# Reading a minibinder's interface with a hemerythrin-like protein

The target, a hemerythrin-like domain-containing protein from Sphingomonas: MGLNDMVDYETLMLEHDALTVLATRLIDMVVPDDGMDIGPTRLTAAIAARDALSGALMQHLHTEDSTIYPKLIGGNDASAAAAARQVVAEFKDLIGDWMAYMADWPITRIEAEWPVFRSATMELMRRLNGRVRRENELLYPLALAAAHITLRATPEC

The starting minibinder, 67 residues long: RRKPRAEMSDDELLKMFFEEAFEFTRRMRRLLRRLLFLLRRRERRGGRGSEEDEEEIEALYEALIRM

In silico complex, binder last:
Amino acid sequence: MGLNDMVDYETLMLEHDALTVLATRLIDMVVPDDGMDIGPTRLTAAIAARDALSGALMQHLHTEDSTIYPKLIGGNDASAAAAARQVVAEFKDLIGDWMAYMADWPITRIEAEWPVFRSATMELMRRLNGRVRRENELLYPLALAAAHITLRATPEC
Amino acid sequence: RRKPRAEMSDDELLKMFFEEAFEFTRRMRRLLRRLLFLLRRRERRGGRGSEEDEEEIEALYEALIRM
């Protein structure tokens, strides 16, 4: 684990910040409004927020799944590898379910079935938060600990 | 004063969880950025930096691991 790996984790953490902002914005757009029509302005804003999140999310998950997860699973630190396998297994369906959700919810259906759209959106937001928290609180610390151990193992070169 | 969690709606709880994740990531990223700055400085100096820098590097690793 070298300096480039740590730059990758810093970049991924920056992406988590961006995903959190985009997710919170989407949640705000789909909150129930008892006494007000959804309206074309809110419908448009919700779709824009969802589309922005989708682009950032798919890029982020692709980066993680193609770079850090294979490195940790194939690496020499057993705790980091086990944590990586656990997170992959726990969230294995997230990308596919997100893609299905995007395909299932064109504007005409969103307008016609707003409460169902809200429920589907909120469920995916819970799953996204779950993955972000598992990465922040379990995976990334173990990966950084593995980097620290590697640095100590070769200090006098 | 923020509501007790038992009184929060599902929407409020989820937004709070994202806010907590955001705050966690910001703290960790701040530590990591400082660590990377010091490690790059050490590399430019041909290896080990000043005693002060080496002490800070170890403290930052410990802080990151403890989060």

The site is a mostly helical surface. The binder's long first helix runs from a nonpolar patch around target I27, M122 and M125, past the acidic target residues D17 and E10, to target M6 and L3. Its second helix lies near target A145 and H148.

Every structure and binding outcome here is a computer prediction, and none has been measured. Each design is compared with the baseline, the best design up to that point.

## Along the first helix

Problem: Briefly, what does D11->P/F18->L do to binding?

Solution: It is predicted to impair it. Binder F18 reaches target T20, A23, I27, M125, L128 and N129, whereas the smaller leucine keeps only T20 and N129. Proline at binder position 11 stays against target V31 and M122 but cannot form the salt bridge to target R118. Either loss could matter, and neither replacement is kept.

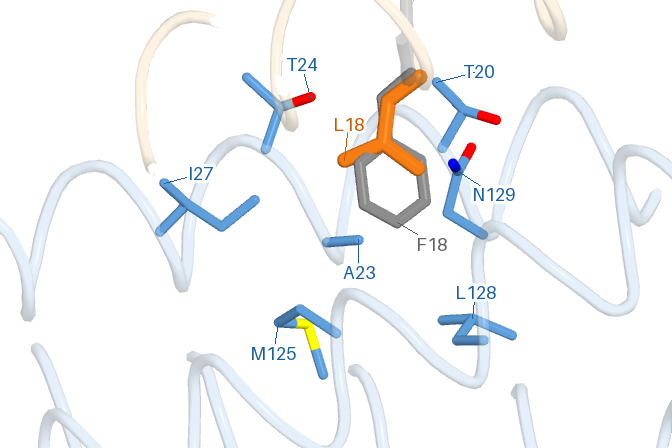
F18->L near target T20, I27, M125 and N129, with the old side chain gray, the new one orange and target residues blue. These views use one predicted model apiece and draw its polar contacts as dashes; the text counts only contacts that most of the models share.

Problem: Is F24->L/R29->Y predicted to be the better binder?

Solution: No, it is predicted to be worse, so the baseline stands. Leucine at binder position 24 retains target N136 but loses E137. Tyrosine at 29 hydrogen-bonds to target E10, giving up arginine's salt bridge with target D17 and its contact with target M13. Removing a positive charge beside these acids may be costly, though the replacements are not separated.

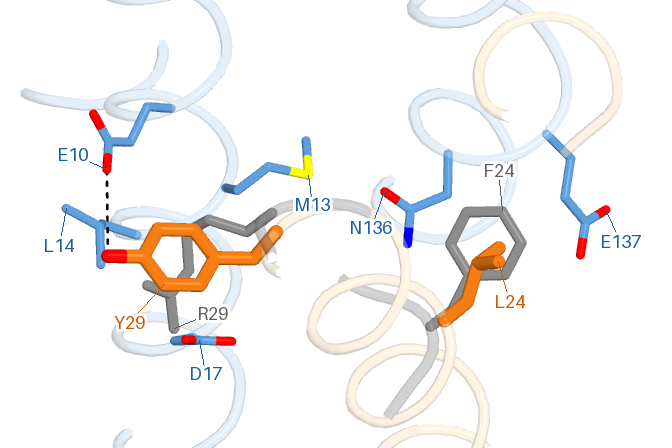
R29->Y and F24->L with target E10, M13, D17, N136 and E137.

Problem: Is there any binding benefit from L14->W/R29->Y?

Solution: None. The pair is a large predicted liability and is dropped. Binder L14 normally nestles among target I27, M122, M125 and R126, where tryptophan may be too bulky. The variant cannot be placed reliably on the target, however, and R29->Y may share the blame.

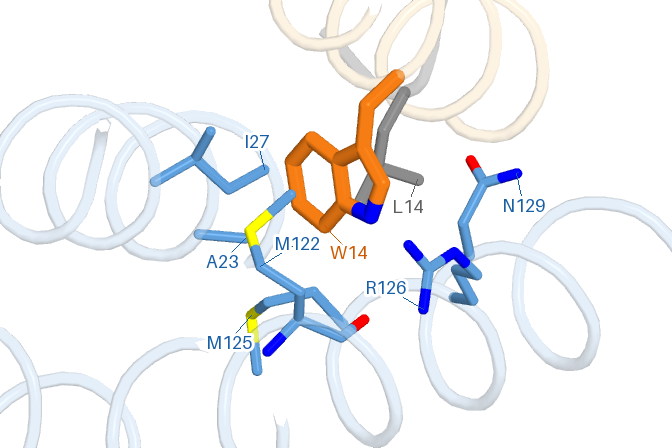
L14->W, laid onto the earlier design's pose, among target I27, M122, M125 and R126.

## Around target M6 and H148

Problem: In short, how does Y61->H affect binding?

Solution: It has essentially no predicted effect. On the binder's second helix, Y61 rests against target M6 and H148. Histidine loses the methionine but meets target A145 and hydrogen-bonds to target H148. The exchange appears even, and tyrosine stays.

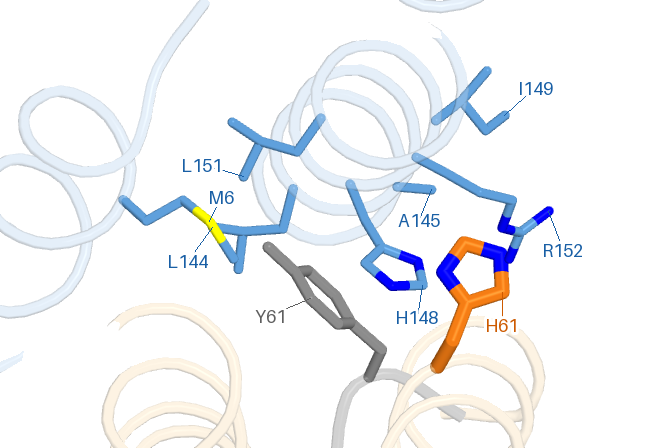
Y61->H beside target M6, A145 and H148.

Problem: Does L32->F make the better predicted binder?

Solution: No, it is predicted to be comparable, and the baseline is unchanged. Binder L32, on the first helix, contacts target Y9, E10 and M13. Phenylalanine keeps these and adds target M6 and L144, so touching more of the target does not guarantee a gain.

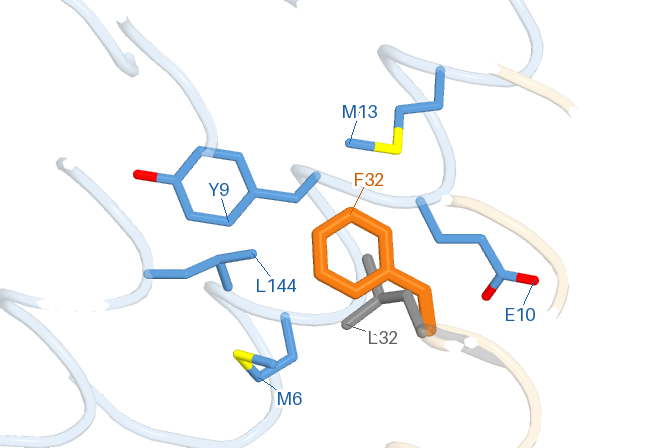
L32->F with target M6, Y9, E10, M13 and L144.

## The central face and its flanks

Problem: Does binding gain anything from F18->Q/M28->L?

Solution: No, predicted binding is far worse, and both are discarded. In the baseline, binder F18 covers the patch at target I27 and M125, while binder M28 meets target M13 and P141. Polar glutamine plausibly suits that greasy patch poorly, but no dependable bound structure emerges to show what either replacement does.

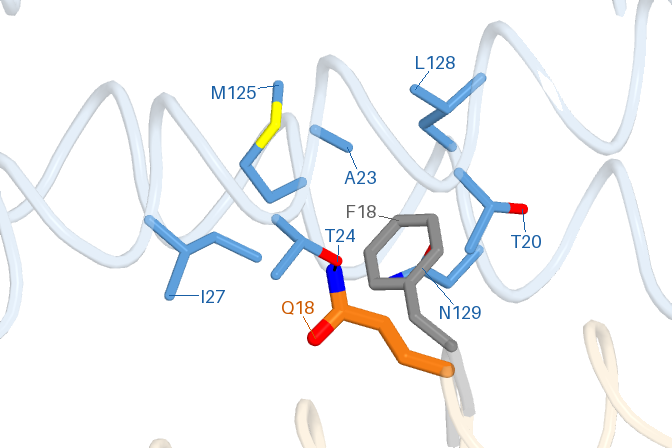
F18->Q with target A23, I27, M125 and L128.

Problem: Briefly, what happens to binding with T25->L/I65->M?

Solution: It is predicted to fall sharply, so the baseline holds. Binder T25 fits against target M13 and D17 and hydrogen-bonds to target N136, while binder I65 touches target A145. Leucine adds bulk and removes a hydroxyl in a partly polar spot. That is only a possible cause, since the variant's placement is uncertain and two positions change.

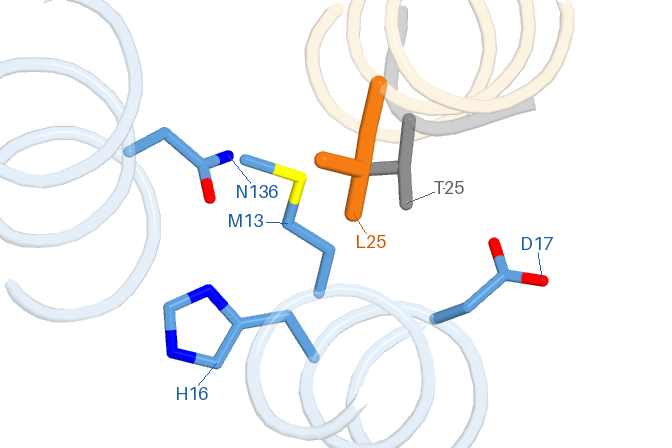
T25->L among target M13, H16, D17 and N136.

Problem: Is F24->H/Y61->W expected to bind better?

Solution: No, the prediction is about level, and the pair is not adopted. Tryptophan at binder position 61 keeps target M6 and H148 and adds target L144, A147 and L151. Histidine at 24 loses target E137, as leucine does. A gain and a loss may be cancelling, or both may be negligible.

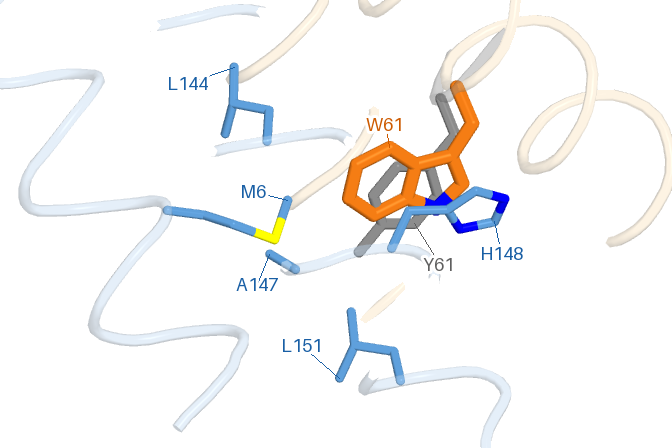
Y61->W with target M6, L144, A147, H148 and L151.

Problem: Is there any benefit from K15->W?

Solution: None. It is a predicted liability, and lysine stays. Binder K15 lies along target I27 and forms a salt bridge with target D28. Tryptophan touches target T24 and hydrogen-bonds to D28, but loses both the I27 contact and the charge pairing. A flexible, positive side chain seems to suit this acidic edge better.

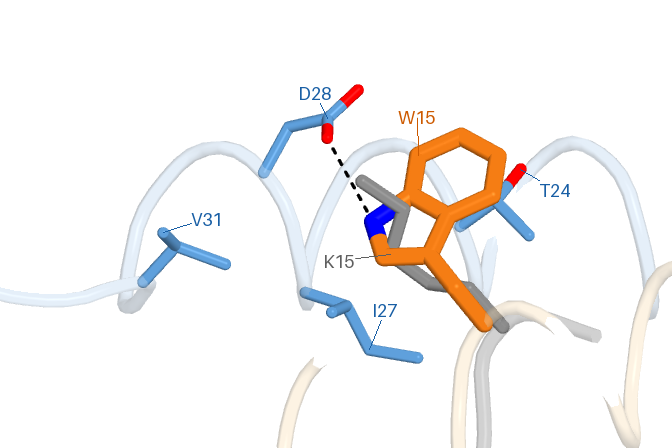
K15->W near target T24, I27 and D28.

Problem: What does Y61->W alone do to binding?

Solution: It improves predicted binding and becomes the baseline. Where tyrosine meets only target M6 and H148, the larger indole also spreads over target L144, A147 and L151 and hydrogen-bonds to H148. Covering this nonpolar surface probably explains the gain. By comparison, F24->H appears to cancel that gain in the paired design.

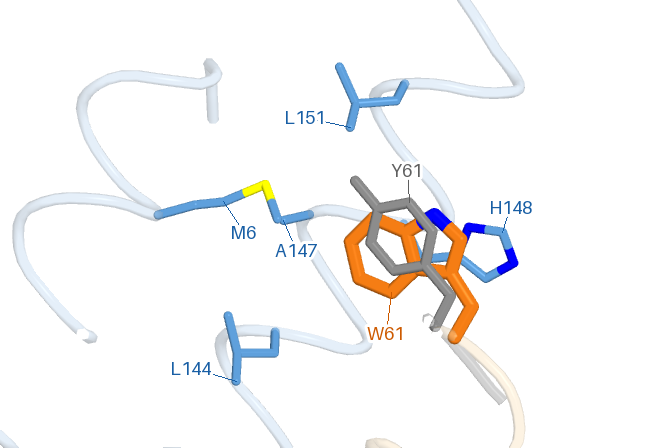
Y61->W against target M6, L144, A147, H148 and L151.

Problem: Is L14->M/F18->L predicted to be the better binder here?

Solution: No, it is predicted to be far worse and is set aside. Binder L14 and F18 share target I27, M125 and N129, and the variant yields no trustworthy arrangement to compare. Both replacements are nonpolar, which suggests that this patch needs a particular shape as well as hydrophobicity.

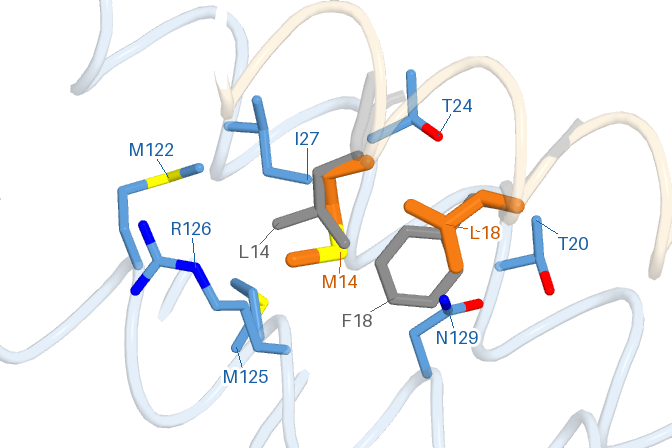
F18->L and L14->M with target T20, I27, M122, M125 and N129.

## Around target D17 and L144

Problem: Does A21->T/F22->R bring any binding benefit?

Solution: Yes, a predicted benefit, and both join the baseline. Binder A21 only grazes the target, whereas threonine contacts target T20 and V132 and hydrogen-bonds to target N129. Arginine at 22 keeps phenylalanine's contacts with target D17 and T20, adds target V21 and forms a salt bridge with D17. Both seem well matched to their polar neighbours, so neither takes sole credit.

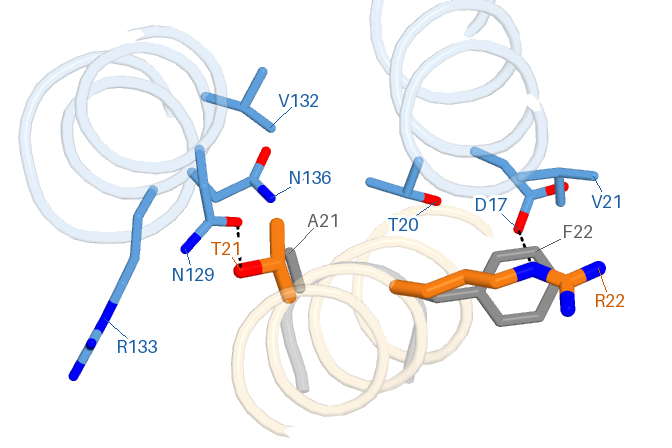
A21->T and F22->R with target D17, T20, V21, N129 and V132.

Problem: Briefly, how does R22->F/W61->Y change binding?

Solution: It is predicted to weaken it. Binder position 22 loses its salt bridge to target D17, and position 61 withdraws from the nonpolar surface to touch only target H148. R22 and W61 evidently contribute as a pair, even with T21 present, and both remain.

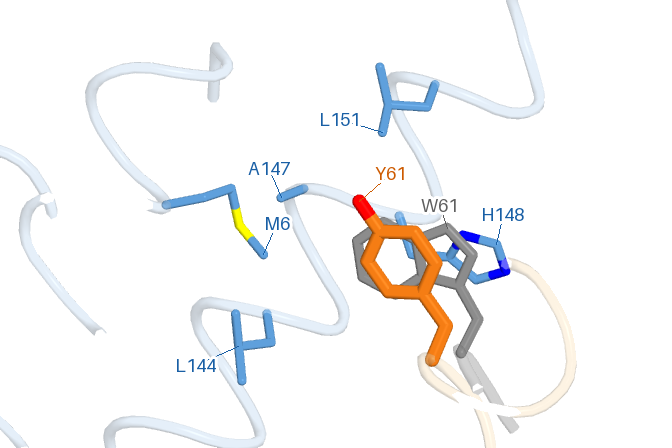
W61->Y beside target M6, L144, A147, H148 and L151.

Problem: Is F17->L/L32->F expected to outperform the baseline?

Solution: Yes, it is predicted to bind better, and both carry forward. Binder position 17 only skims target N129 before, and N129 and R133 after. Phenylalanine at 32 trades target M13 for L144, which binder W61 also touches. Since L32->F alone is neutral in the starting design, the gain may come from F17->L or from the ring's new surroundings. The contacts do not settle it.

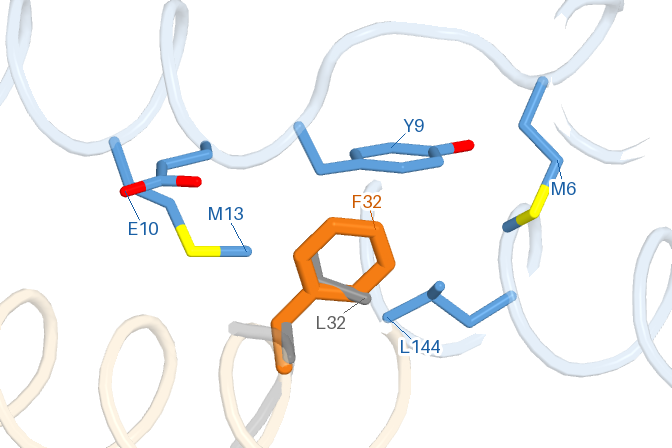
L32->F among target M6, Y9, E10, M13 and L144.

## The loops and the rim

Problem: Is anything gained from R1->S/G49->A?

Solution: No benefit and no harm are predicted, and the baseline stays. Both positions lie in binder loops and make no lasting contact with the target before or after, which probably explains the indifference.

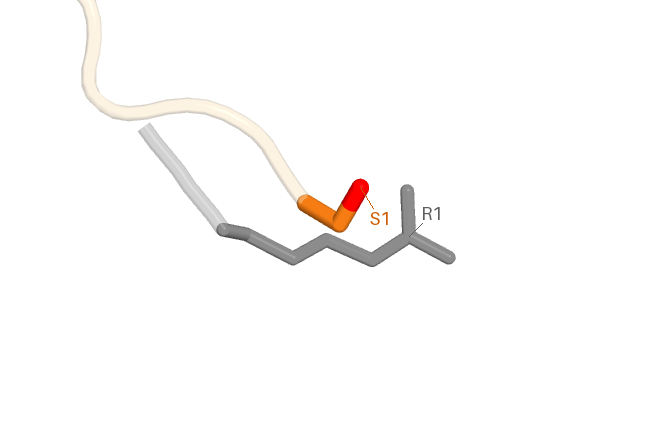
R1->S, with no target residue near enough to draw.

Problem: In short, what does D11->F/R29->Q do to binding?

Solution: Predicted binding hardly moves, so neither is kept. Phenylalanine at binder position 11 exchanges the salt bridge to target R118 for wider contact, including target V30, V31 and P32. Glutamine at 29 loses a salt bridge to target E10 and retains only target M13. Added packing may offset the lost charge pairs.

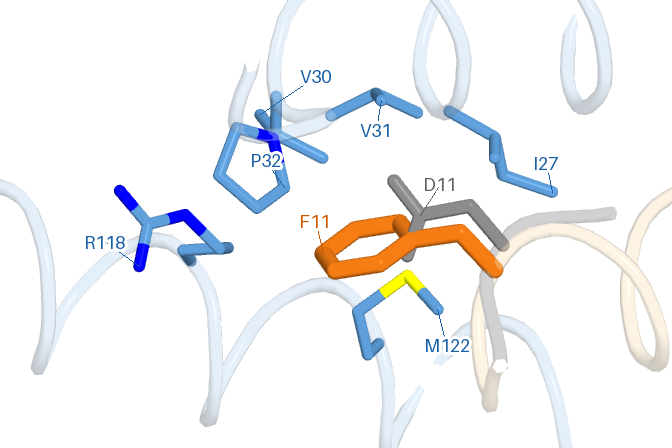
D11->F near target V30, V31, P32, R118 and M122.

Problem: Is R26->Y/E43->Y the better predicted binder?

Solution: No, it is predicted to be worse and is dropped. Binder R26 forms a salt bridge with target D17, while tyrosine there finds no stable partner. At 43, tyrosine rests on target L3, which glutamate only brushes. That peripheral contact apparently cannot repay the lost charge pair.

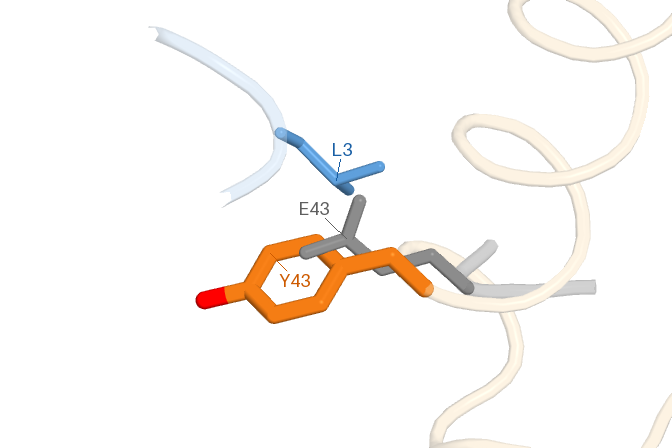
E43->Y beside target L3.

Problem: Is there any binding benefit from R1->S alone?

Solution: Neither benefit nor harm is predicted, so the baseline stands. Neither side chain at this binder terminus engages the target consistently.

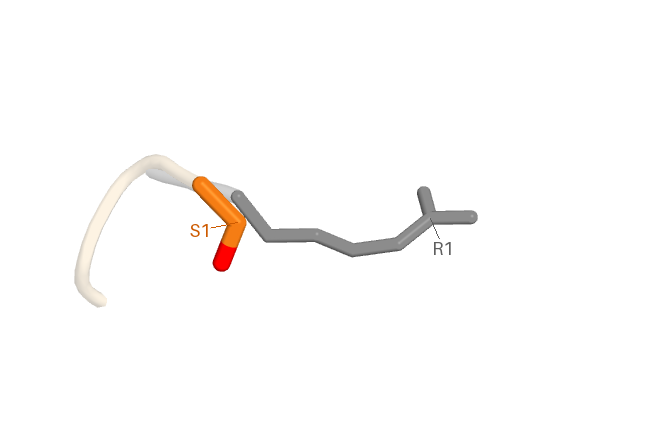
R1->S, with no target residue in drawing range.

## The whole interface

The best design carries F17->L/A21->T/F22->R/L32->F/Y61->W. It is predicted to bind far better than the start, with a confidently modelled interface.

Its sequence: RRKPRAEMSDDELLKMLFEETREFTRRMRRLFRRLLFLLRRRERRGGRGSEEDEEEIEALWEALIRM

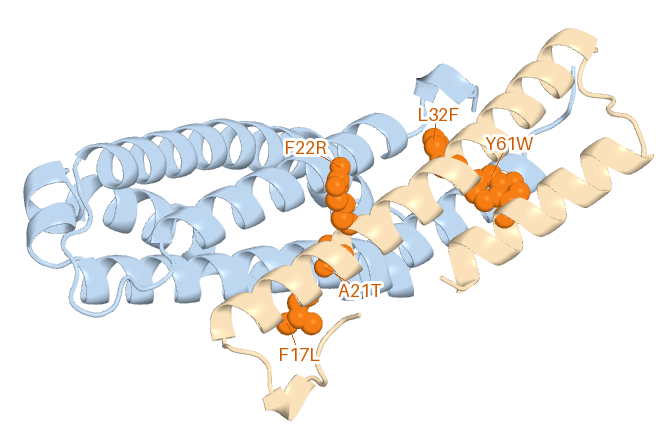
The final complex, with the target pale blue, the binder pale orange and side chains that differ from the start as orange spheres.

What does this target want from a binder? The predictions favor well-fitted nonpolar side chains in two regions. Binder L14 and F18 cover target I27 and M125, while binder F32 and W61 cover target M6 and L144. Of the adopted replacements, only tryptophan at 61 shows a predicted gain on its own.

Between these regions, the predictions favor small hydrogen-bonding residues, with binder T21 and T25 facing target N129 and N136, and phenylalanine kept at 24. They also favor positive charge opposite the acids: binder K15 for target D28, and binder R22 and R26 for target D17. Much of this evidence comes from paired replacements, so individual roles remain inferences.

The binder's loop positions 1 and 49 appear tolerant. The changes to avoid, by these predictions, are reshaping the binder's L14 and F18 pair, putting a bulky nonpolar residue at 25, and trading its positive side chains at 15, 22, 26 or 29 for aromatic rings.